# A helical minibinder against the AP complex sigma subunit

The binder covers a mixed surface on the AP complex sigma subunit from Bilateria, where basic loops lie beside a stretch of exposed backbone and a helix bearing both acidic and hydrophobic side chains. Nothing here is measured: the structures and the effects on binding are all computational predictions.

Target sequence: MQFMLLFSRQGKLRLQKWYVPLSDKERKKISRDLVQTILARKPKMCSFLEWRDLKIVYKRYASLYFCCAVEDQDNELITLEIIHRYVELLDKYFGSVCELDIIFNFEKAYFILDEFLLGGEAQETSKKNVLKAIEQADLLQENTFSSGMRC

Starting binder, 73 residues: NPLIRHARKEERMVYKMIKKEKDPKKRELLMDILIDIIMDMEEILEEGDSDEEELIRIIIRRARKLQKKIKSQ

Folding the sequences together gives this model.
Amino acid sequence: MQFMLLFSRQGKLRLQKWYVPLSDKERKKISRDLVQTILARKPKMCSFLEWRDLKIVYKRYASLYFCCAVEDQDNELITLEIIHRYVELLDKYFGSVCELDIIFNFEKAYFILDEFLLGGEAQETSKKNVLKAIEQADLLQENTFSSGMRC
Amino acid sequence: NPLIRHARKEERMVYKMIKKEKDPKKRELLMDILIDIIMDMEEILEEGDSDEEELIRIIIRRARKLQKKIKSQ
Repeated sequence: MQFMLLFSRQGKLRLQKWYVPLSDKERKKISRDLVQTILARKPKMCSFLEWRDLKIVYKRYASLYFCCAVEDQDNELITLEIIHRYVELLDKYFGSVCELDIIFNFEKAYFILDEFLLGGEAQETSKKNVLKAIEQADLLQENTFSSGMRC
Repeated sequence: NPLIRHARKEERMVYKMIKKEKDPKKRELLMDILIDIIMDMEEILEEGDSDEEELIRIIIRRARKLQKKIKSQ
């Protein structure tokens, strides 16, 4: 995975995570161009598109678009599952996650993403990191809840 | 429709937050959320296949009232 973006239906960037060394100028240009491309697509179009030399996987949840860019050798279905898993983690933390939760708790959203994606590494490594992060997040939440309830 | 449930949650949260929030940047973000709610609800109405049309119109009306409240402060 090269990057993940969260943006609103108005095209306003709510979260960005970059796993490749790009300048701020390059990041802004990519974000602007890609967000406009995705928002110009009809609502019923599929979650996959080819953009430059990247494969783009995106999905709308609530009022937010979740977008990942991966390389040609990467699996789009695994990438879509990564998006689904991240939404599940956000739902578990926030309770029926919505755009407002992300905007006003962006530091927590980044923390959850960083626990979930270790360095944005490719295919099988990223998949293993995803499963590990979900397991660790579930364990930490359970331990915190148990500690808070015990005498 | 989950967008309707999320819109209702967000309106309640915005209502509580505008009473205490004074930062112009955060107030603008609340306005952005209300714009997104209205756009989503209008899209559902345009599709014309929701049996929750009256609830959707109430959500839009409340969102517009909240926008006016943000602007008046």

The binder's first helix runs along target G95 through L100 and reaches toward F104. Its second helix meets target I103 and F104, then presents acidic side chains to target R9, K12, R14 and R60. Each variant is built from the best design so far, which I call the reference. All mutations are in the binder.

## L30F

Relative to the starting design, L30F is predicted to disfavor complex formation strongly. Leucine on the second helix rests against target F104, and phenylalanine does the same, adding no new partner. Elsewhere, binder H6, M17 and D32 each lose an interaction. The rigid ring may fit poorly enough to shift both helices, so L30 stays.

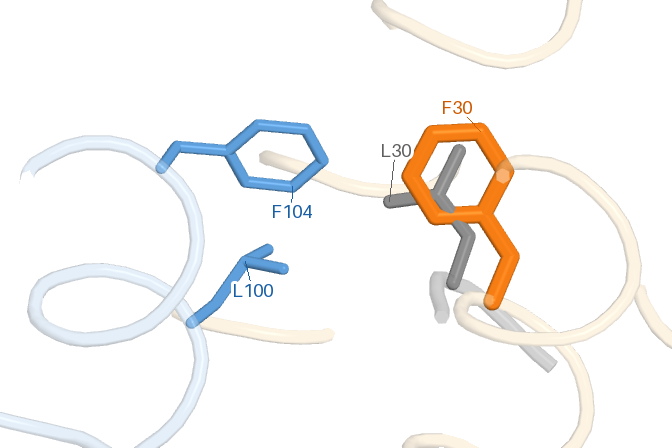
L30F beside target L100 and F104, with the old side chain gray, the new one orange and target residues blue. Dashes in these pictures mark polar contacts in a single prediction; the text follows the consensus of the predictions, so the two can differ.

## I56A

The I56A variant is modelled as a much weaker binder than the reference. Neither side chain at this third-helix position steadily touches the target, yet binder H6 loses its hydrogen bond to target S96, and binder D32 its salt bridge to target R14. I suspect the isoleucine supports the helical bundle from behind. It is retained.

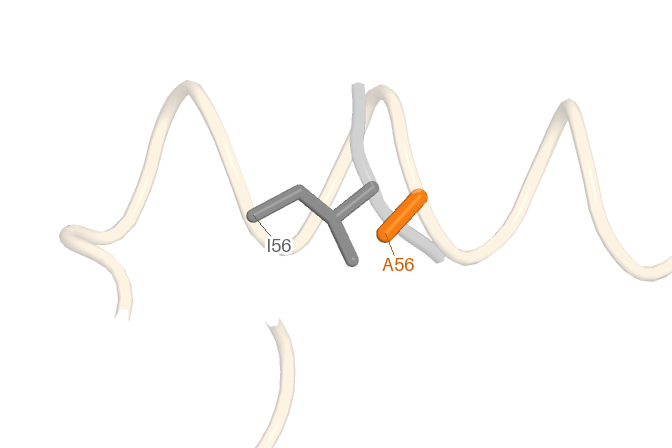
The I56A site, with no target residue near enough to draw.

## H6V

The H6V variant is expected to bind more strongly than the reference. Histidine, early in the first helix, lies against target A62 and hydrogen-bonds to S96. Valine gives these up for nonpolar contact with target C98, while binder K9 gains a hydrogen bond to the backbone of target F94. A compact side chain may let the helix settle better against this loop. H6V becomes the reference.

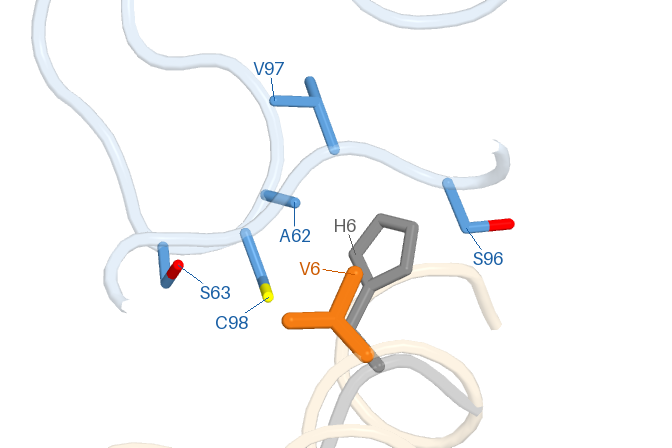
H6V among target A62, S63, S96, V97 and C98.

## K9N

I'd call K9N a heavy loser for predicted binding. This first-helix lysine hydrogen-bonds to the backbone of target F94, G95 and S96, lies along C98 and forms a salt bridge with D101. Asparagine, shorter and uncharged, holds no steady contact, and binder L3 and V6 slip off their partners too. Reach and charge both seem to matter, and K9 stays.

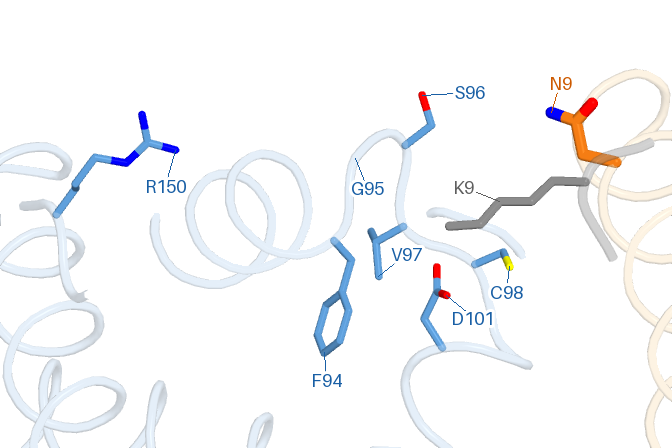
K9N with target F94 through C98, D101 and R150.

## M39D

Between M39D and the reference, the computed binding advantage goes to the reference by a wide margin. Methionine on the second helix packs against target R9, whereas aspartate hardly reaches it. An acid near an arginine sounds attractive, but this one removes nonpolar surface and adds charge beside binder D36, D40 and E43. Either could explain the loss, and M39 is kept.

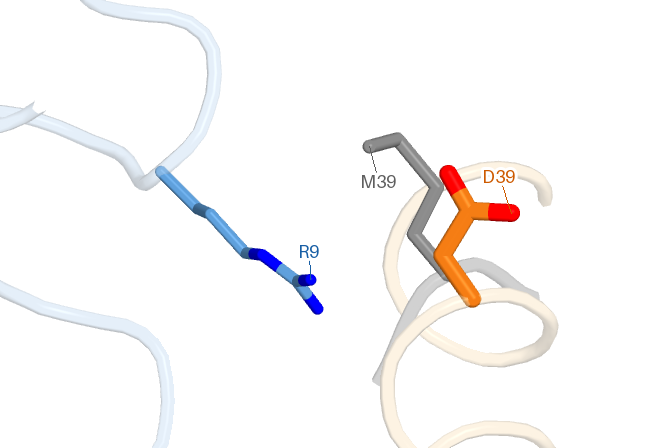
M39D beside target R9.

## K9S

Relative to the reference, K9S seems to disfavor complex formation severely in the model. The variant has no reliable binding pose, so I can't describe its contacts. Serine presumably cannot replace the lysine's links to the target backbone and D101. The reference stands.

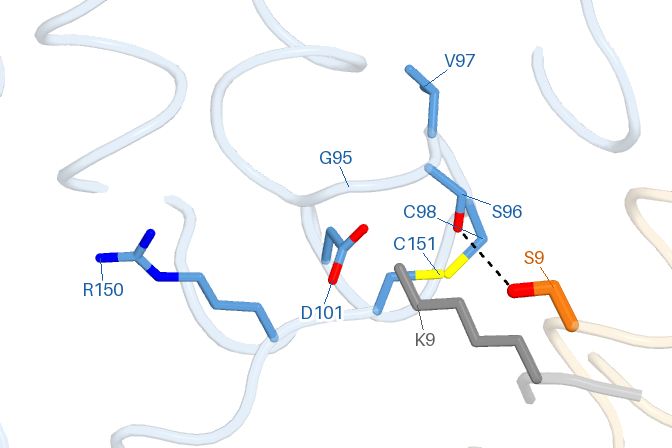
K9S with target G95 through C98, D101, R150 and C151.

## D32Y

Built from the same reference, D32Y is predicted to be much the weaker binder. Aspartate on the second helix makes a salt bridge with target K12, and the position also has a backbone hydrogen bond with target Q10. Tyrosine merely leans on Q10, displacing the packing that binder I35 and D36 had there. This basic patch appears to prefer a small acid, so D32 remains.

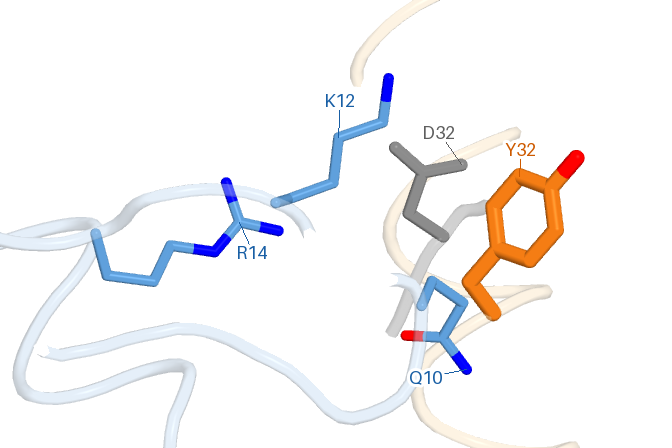
D32Y near target Q10, K12 and R14.

## M17F

The M17F variant is computed to bind less strongly than the reference. Both side chains reach from the first helix to target F104, and the only contact lost is a distant salt bridge between binder E43 and target R60. That explains little, though flexible methionine may adapt to F104 better than a ring does. M17 stays.

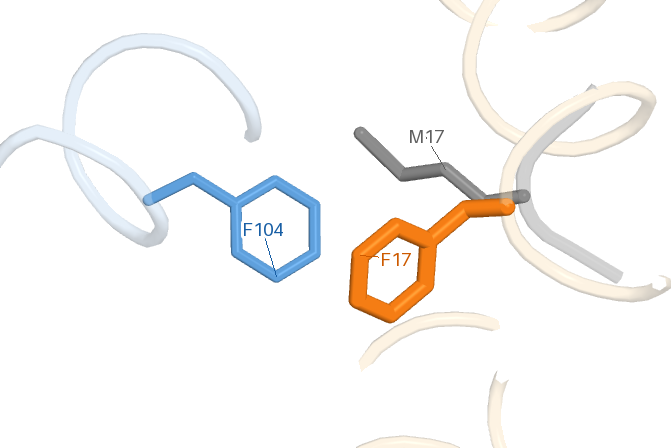
M17F against target F104.

## V6S

I'd call V6S about neutral for predicted binding. Serine trades valine's packing on target C98 for hydrogen bonds to the backbone of target S96 and V97. A small side chain can apparently serve here through either kind of chemistry. With no gain, V6 is kept.

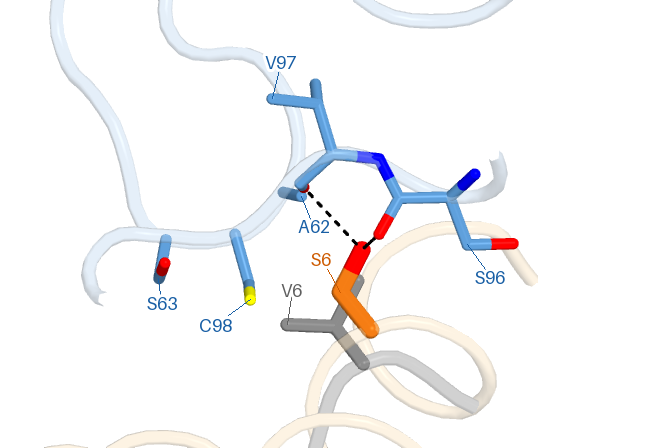
V6S among target A62, S63, S96, V97 and C98.

## V6Q

V6Q against the reference gives a large predicted binding advantage to the reference. Glutamine leaves target C98, touches A62 and hydrogen-bonds to the backbone of V97. Since serine is tolerated, polarity alone is an unlikely cause. Taken with histidine, this suggests that longer side chains crowd the site, and valine stays.

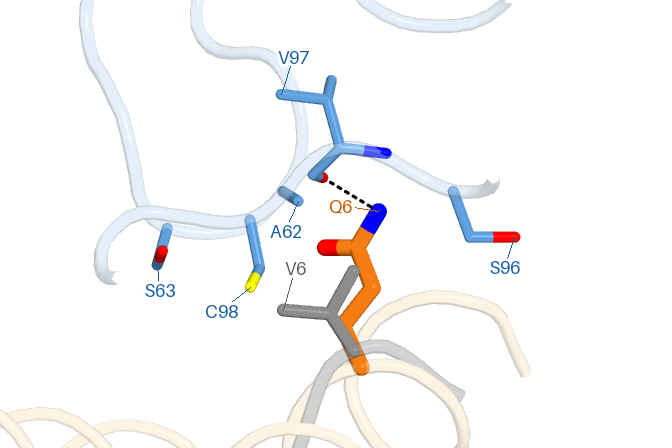
V6Q with target A62, S63 and S96 through C98.

## E11T

Relative to the reference, E11T is predicted to favor complex formation. Neither residue at this first-helix position has a steady target contact. Binder D40 gains packing on target R9, but binder I35 loses target Q10 and binder E43 loses R60, so the contacts give no clear explanation. Removing a negative charge could act indirectly. T11 joins V6 in the reference.

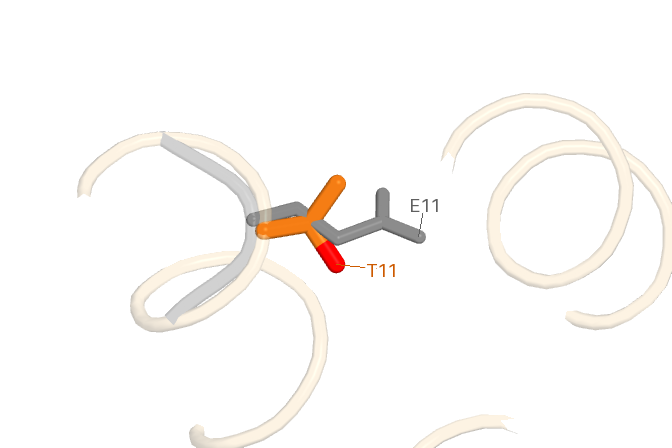
E11T, with the old binder laid onto the new pose and no target residue close enough to draw.

## P2R

The P2R variant is modelled as neither appreciably stronger nor weaker than the new reference. Proline at the start of the first helix only grazes target A62. Arginine packs on target Y61 and A62 and forms a salt bridge with D91, while binder L3 loses target S63. Ordering a long side chain at the rim may cost as much as it earns. P2 is retained.

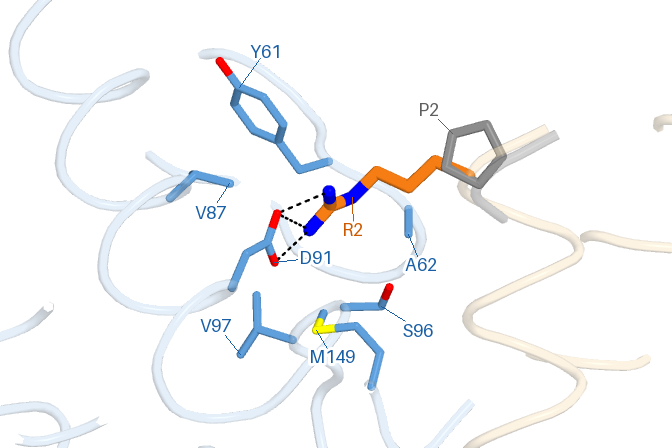
P2R near target Y61, A62 and D91.

## V6Q with T11 present

With T11 in place, the V6Q variant is expected to bind far less strongly than the reference. Valine here nestles against target A62, S96 and C98. Glutamine keeps A62 and C98 and adds hydrogen bonds to target S63 and V97, but binder L3 loses its hold on S63. The extra bonds apparently don't make up for the extra bulk, and V6 remains.

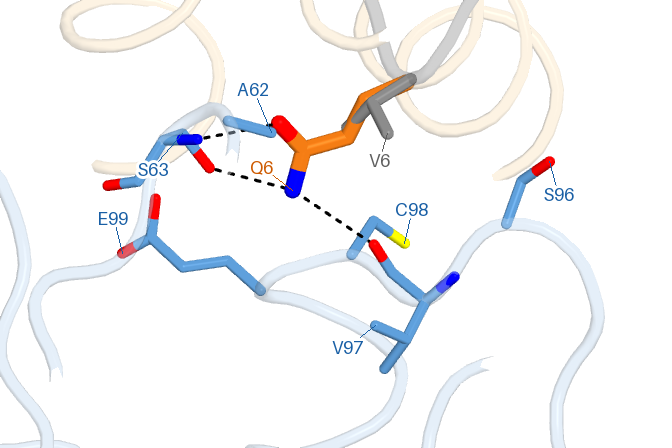
V6Q on the T11 background, with target A62, S63 and S96 through E99.

## M39L

I'd call M39L essentially neutral for computed binding. Leucine packs on target R9 as methionine does. Binder E43 regains its salt bridge to target R60, while binder D40 loses packing on R9. Set beside the aspartate result, this suggests the position needs a sizeable nonpolar side chain more than methionine in particular. The reference keeps M39.

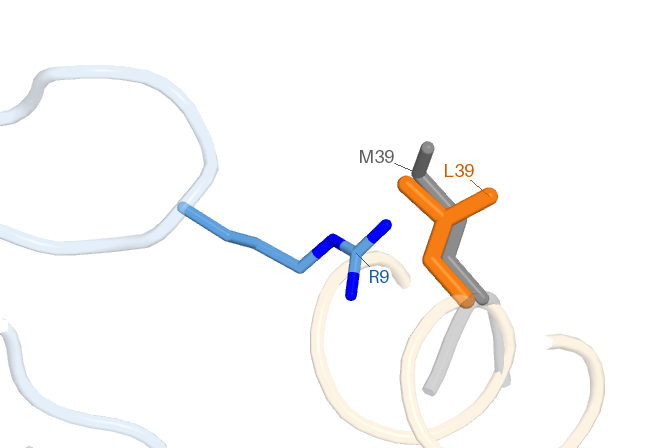
M39L beside target R9.

## I33V

Between I33V and the reference, the predicted binding advantage goes to the variant. Valine on the second helix preserves isoleucine's packing on target E99 and L100 with one less carbon. Around it, binder L30 picks up target F104, binder I35 picks up Q10 and binder D36 picks up E99, although binder V6 loses S96. The trim may let the helix sit closer. V33 is carried forward with V6 and T11.

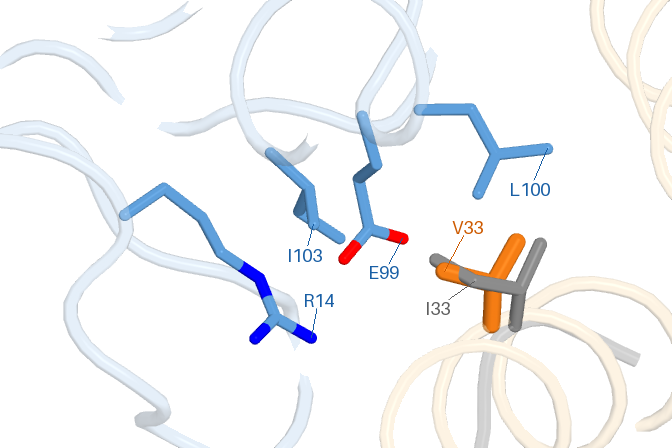
I33V among target R14, E99, L100 and I103.

## L29N

Relative to this reference, L29N seems to leave modelled complex formation largely unaffected. Asparagine touches target I103 just as leucine does, though further along the second helix D36 and D40 lose some packing. This contact does not appear to depend on a hydrophobic side chain. L29 is left in place.

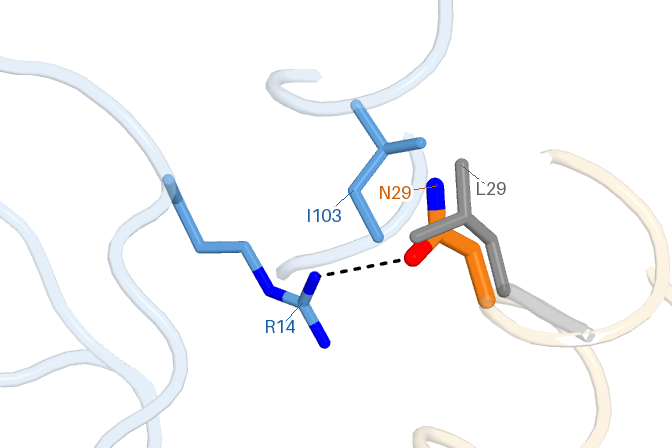
L29N near target R14 and I103.

## K9T

Built from the reference, K9T is predicted to be the weaker binder. Threonine makes no steady contact, forfeiting the lysine's backbone hydrogen bonds and its salt bridge to target D101. Binder M13 gains target C98, but binder L3 and V6 lose packing. As with asparagine and serine, a short neutral side chain seems unable to do the job, so K9 stays.

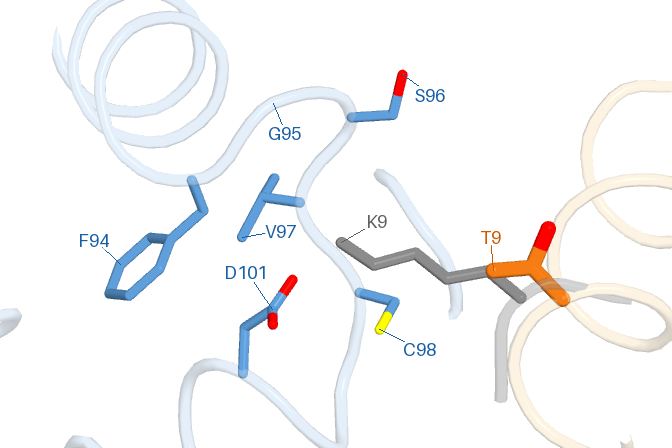
K9T with target F94 through C98 and D101.

## V14I

The V14I variant is expected to bind about as strongly as the reference. Valine on the first helix barely brushes target L100, and isoleucine extends far enough to pack on it. Binder E10, M13 and V33 already surround that leucine, which may be why the addition buys nothing. V14 is kept.

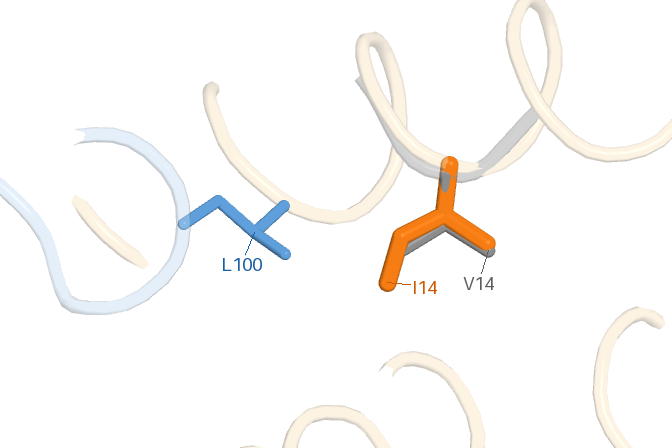
V14I beside target L100.

## D36N

I'd call D36N a major loser for predicted binding. Aspartate on the second helix lies against target R9, Q10 and E99, hydrogen-bonding to Q10 despite the nearby like charge of E99. Asparagine removes that repulsion and even hydrogen-bonds to E99, yet binder L29 loses target I103, and binder D32 and I35 lose their links to Q10. The negative charge may be worth more near target R9 and R14 than it costs near E99. D36 stays.

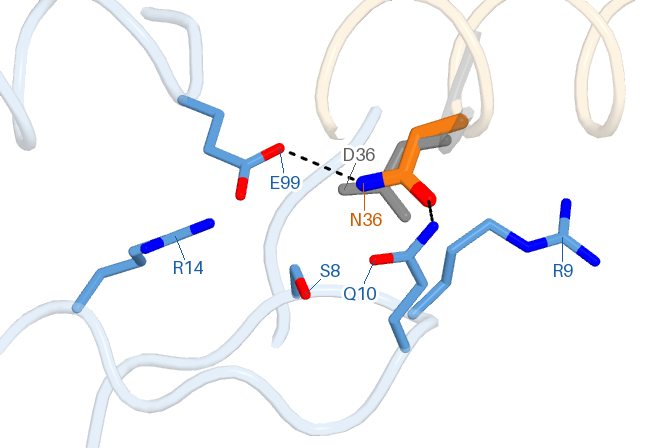
D36N among target S8, R9, Q10, R14 and E99.

## What this target wants from a binder

The best design carries H6V, E11T and I33V. It is predicted to bind far better than the starting design, with a confidently modelled interface.

Final binder: NPLIRVARKETRMVYKMIKKEKDPKKRELLMDVLIDIIMDMEEILEEGDSDEEELIRIIIRRARKLQKKIKSQ

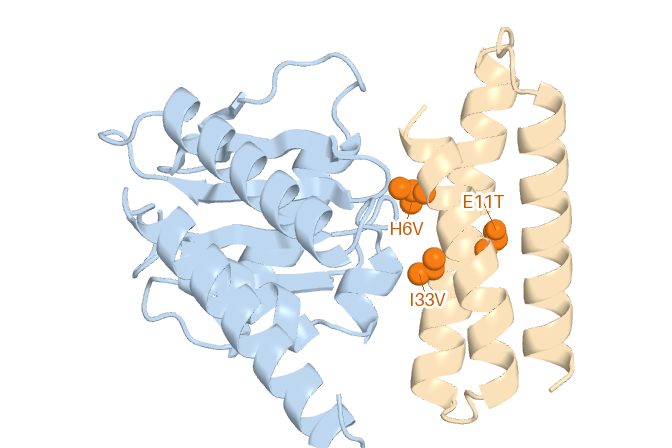
The final complex, with the target pale blue, the binder pale orange and the mutated side chains as orange spheres.

On the first helix, the predictions favor lysine at position 9, reaching the backbone of target F94 through S96 and the charge of D101. Position 6 should be small, valine or serine, and threonine does better than glutamate at position 11, for unclear reasons. Binder E10 hydrogen-bonds to the backbone of target E99 and L100, though its importance is untested.

Over target L100 and F104, the predictions favor modest nonpolar side chains: methionine at binder position 17, leucine at 30 and valine at 33. Facing the basic loop, they favor aspartate at 32 and 36, with methionine or leucine at 39 against target R9. Binder D40 and E43 supply salt bridges there but are not varied.

The changes to avoid, by these predictions, are aromatic rings at binder positions 17, 30 and 32, long side chains at 6, short neutral ones at 9, an acid at 39, neutralizing D36, and cutting I56 back to alanine. Positions 2, 14 and 29 tolerate the substitutions tried, and an added contact alone is no guarantee of better predicted binding.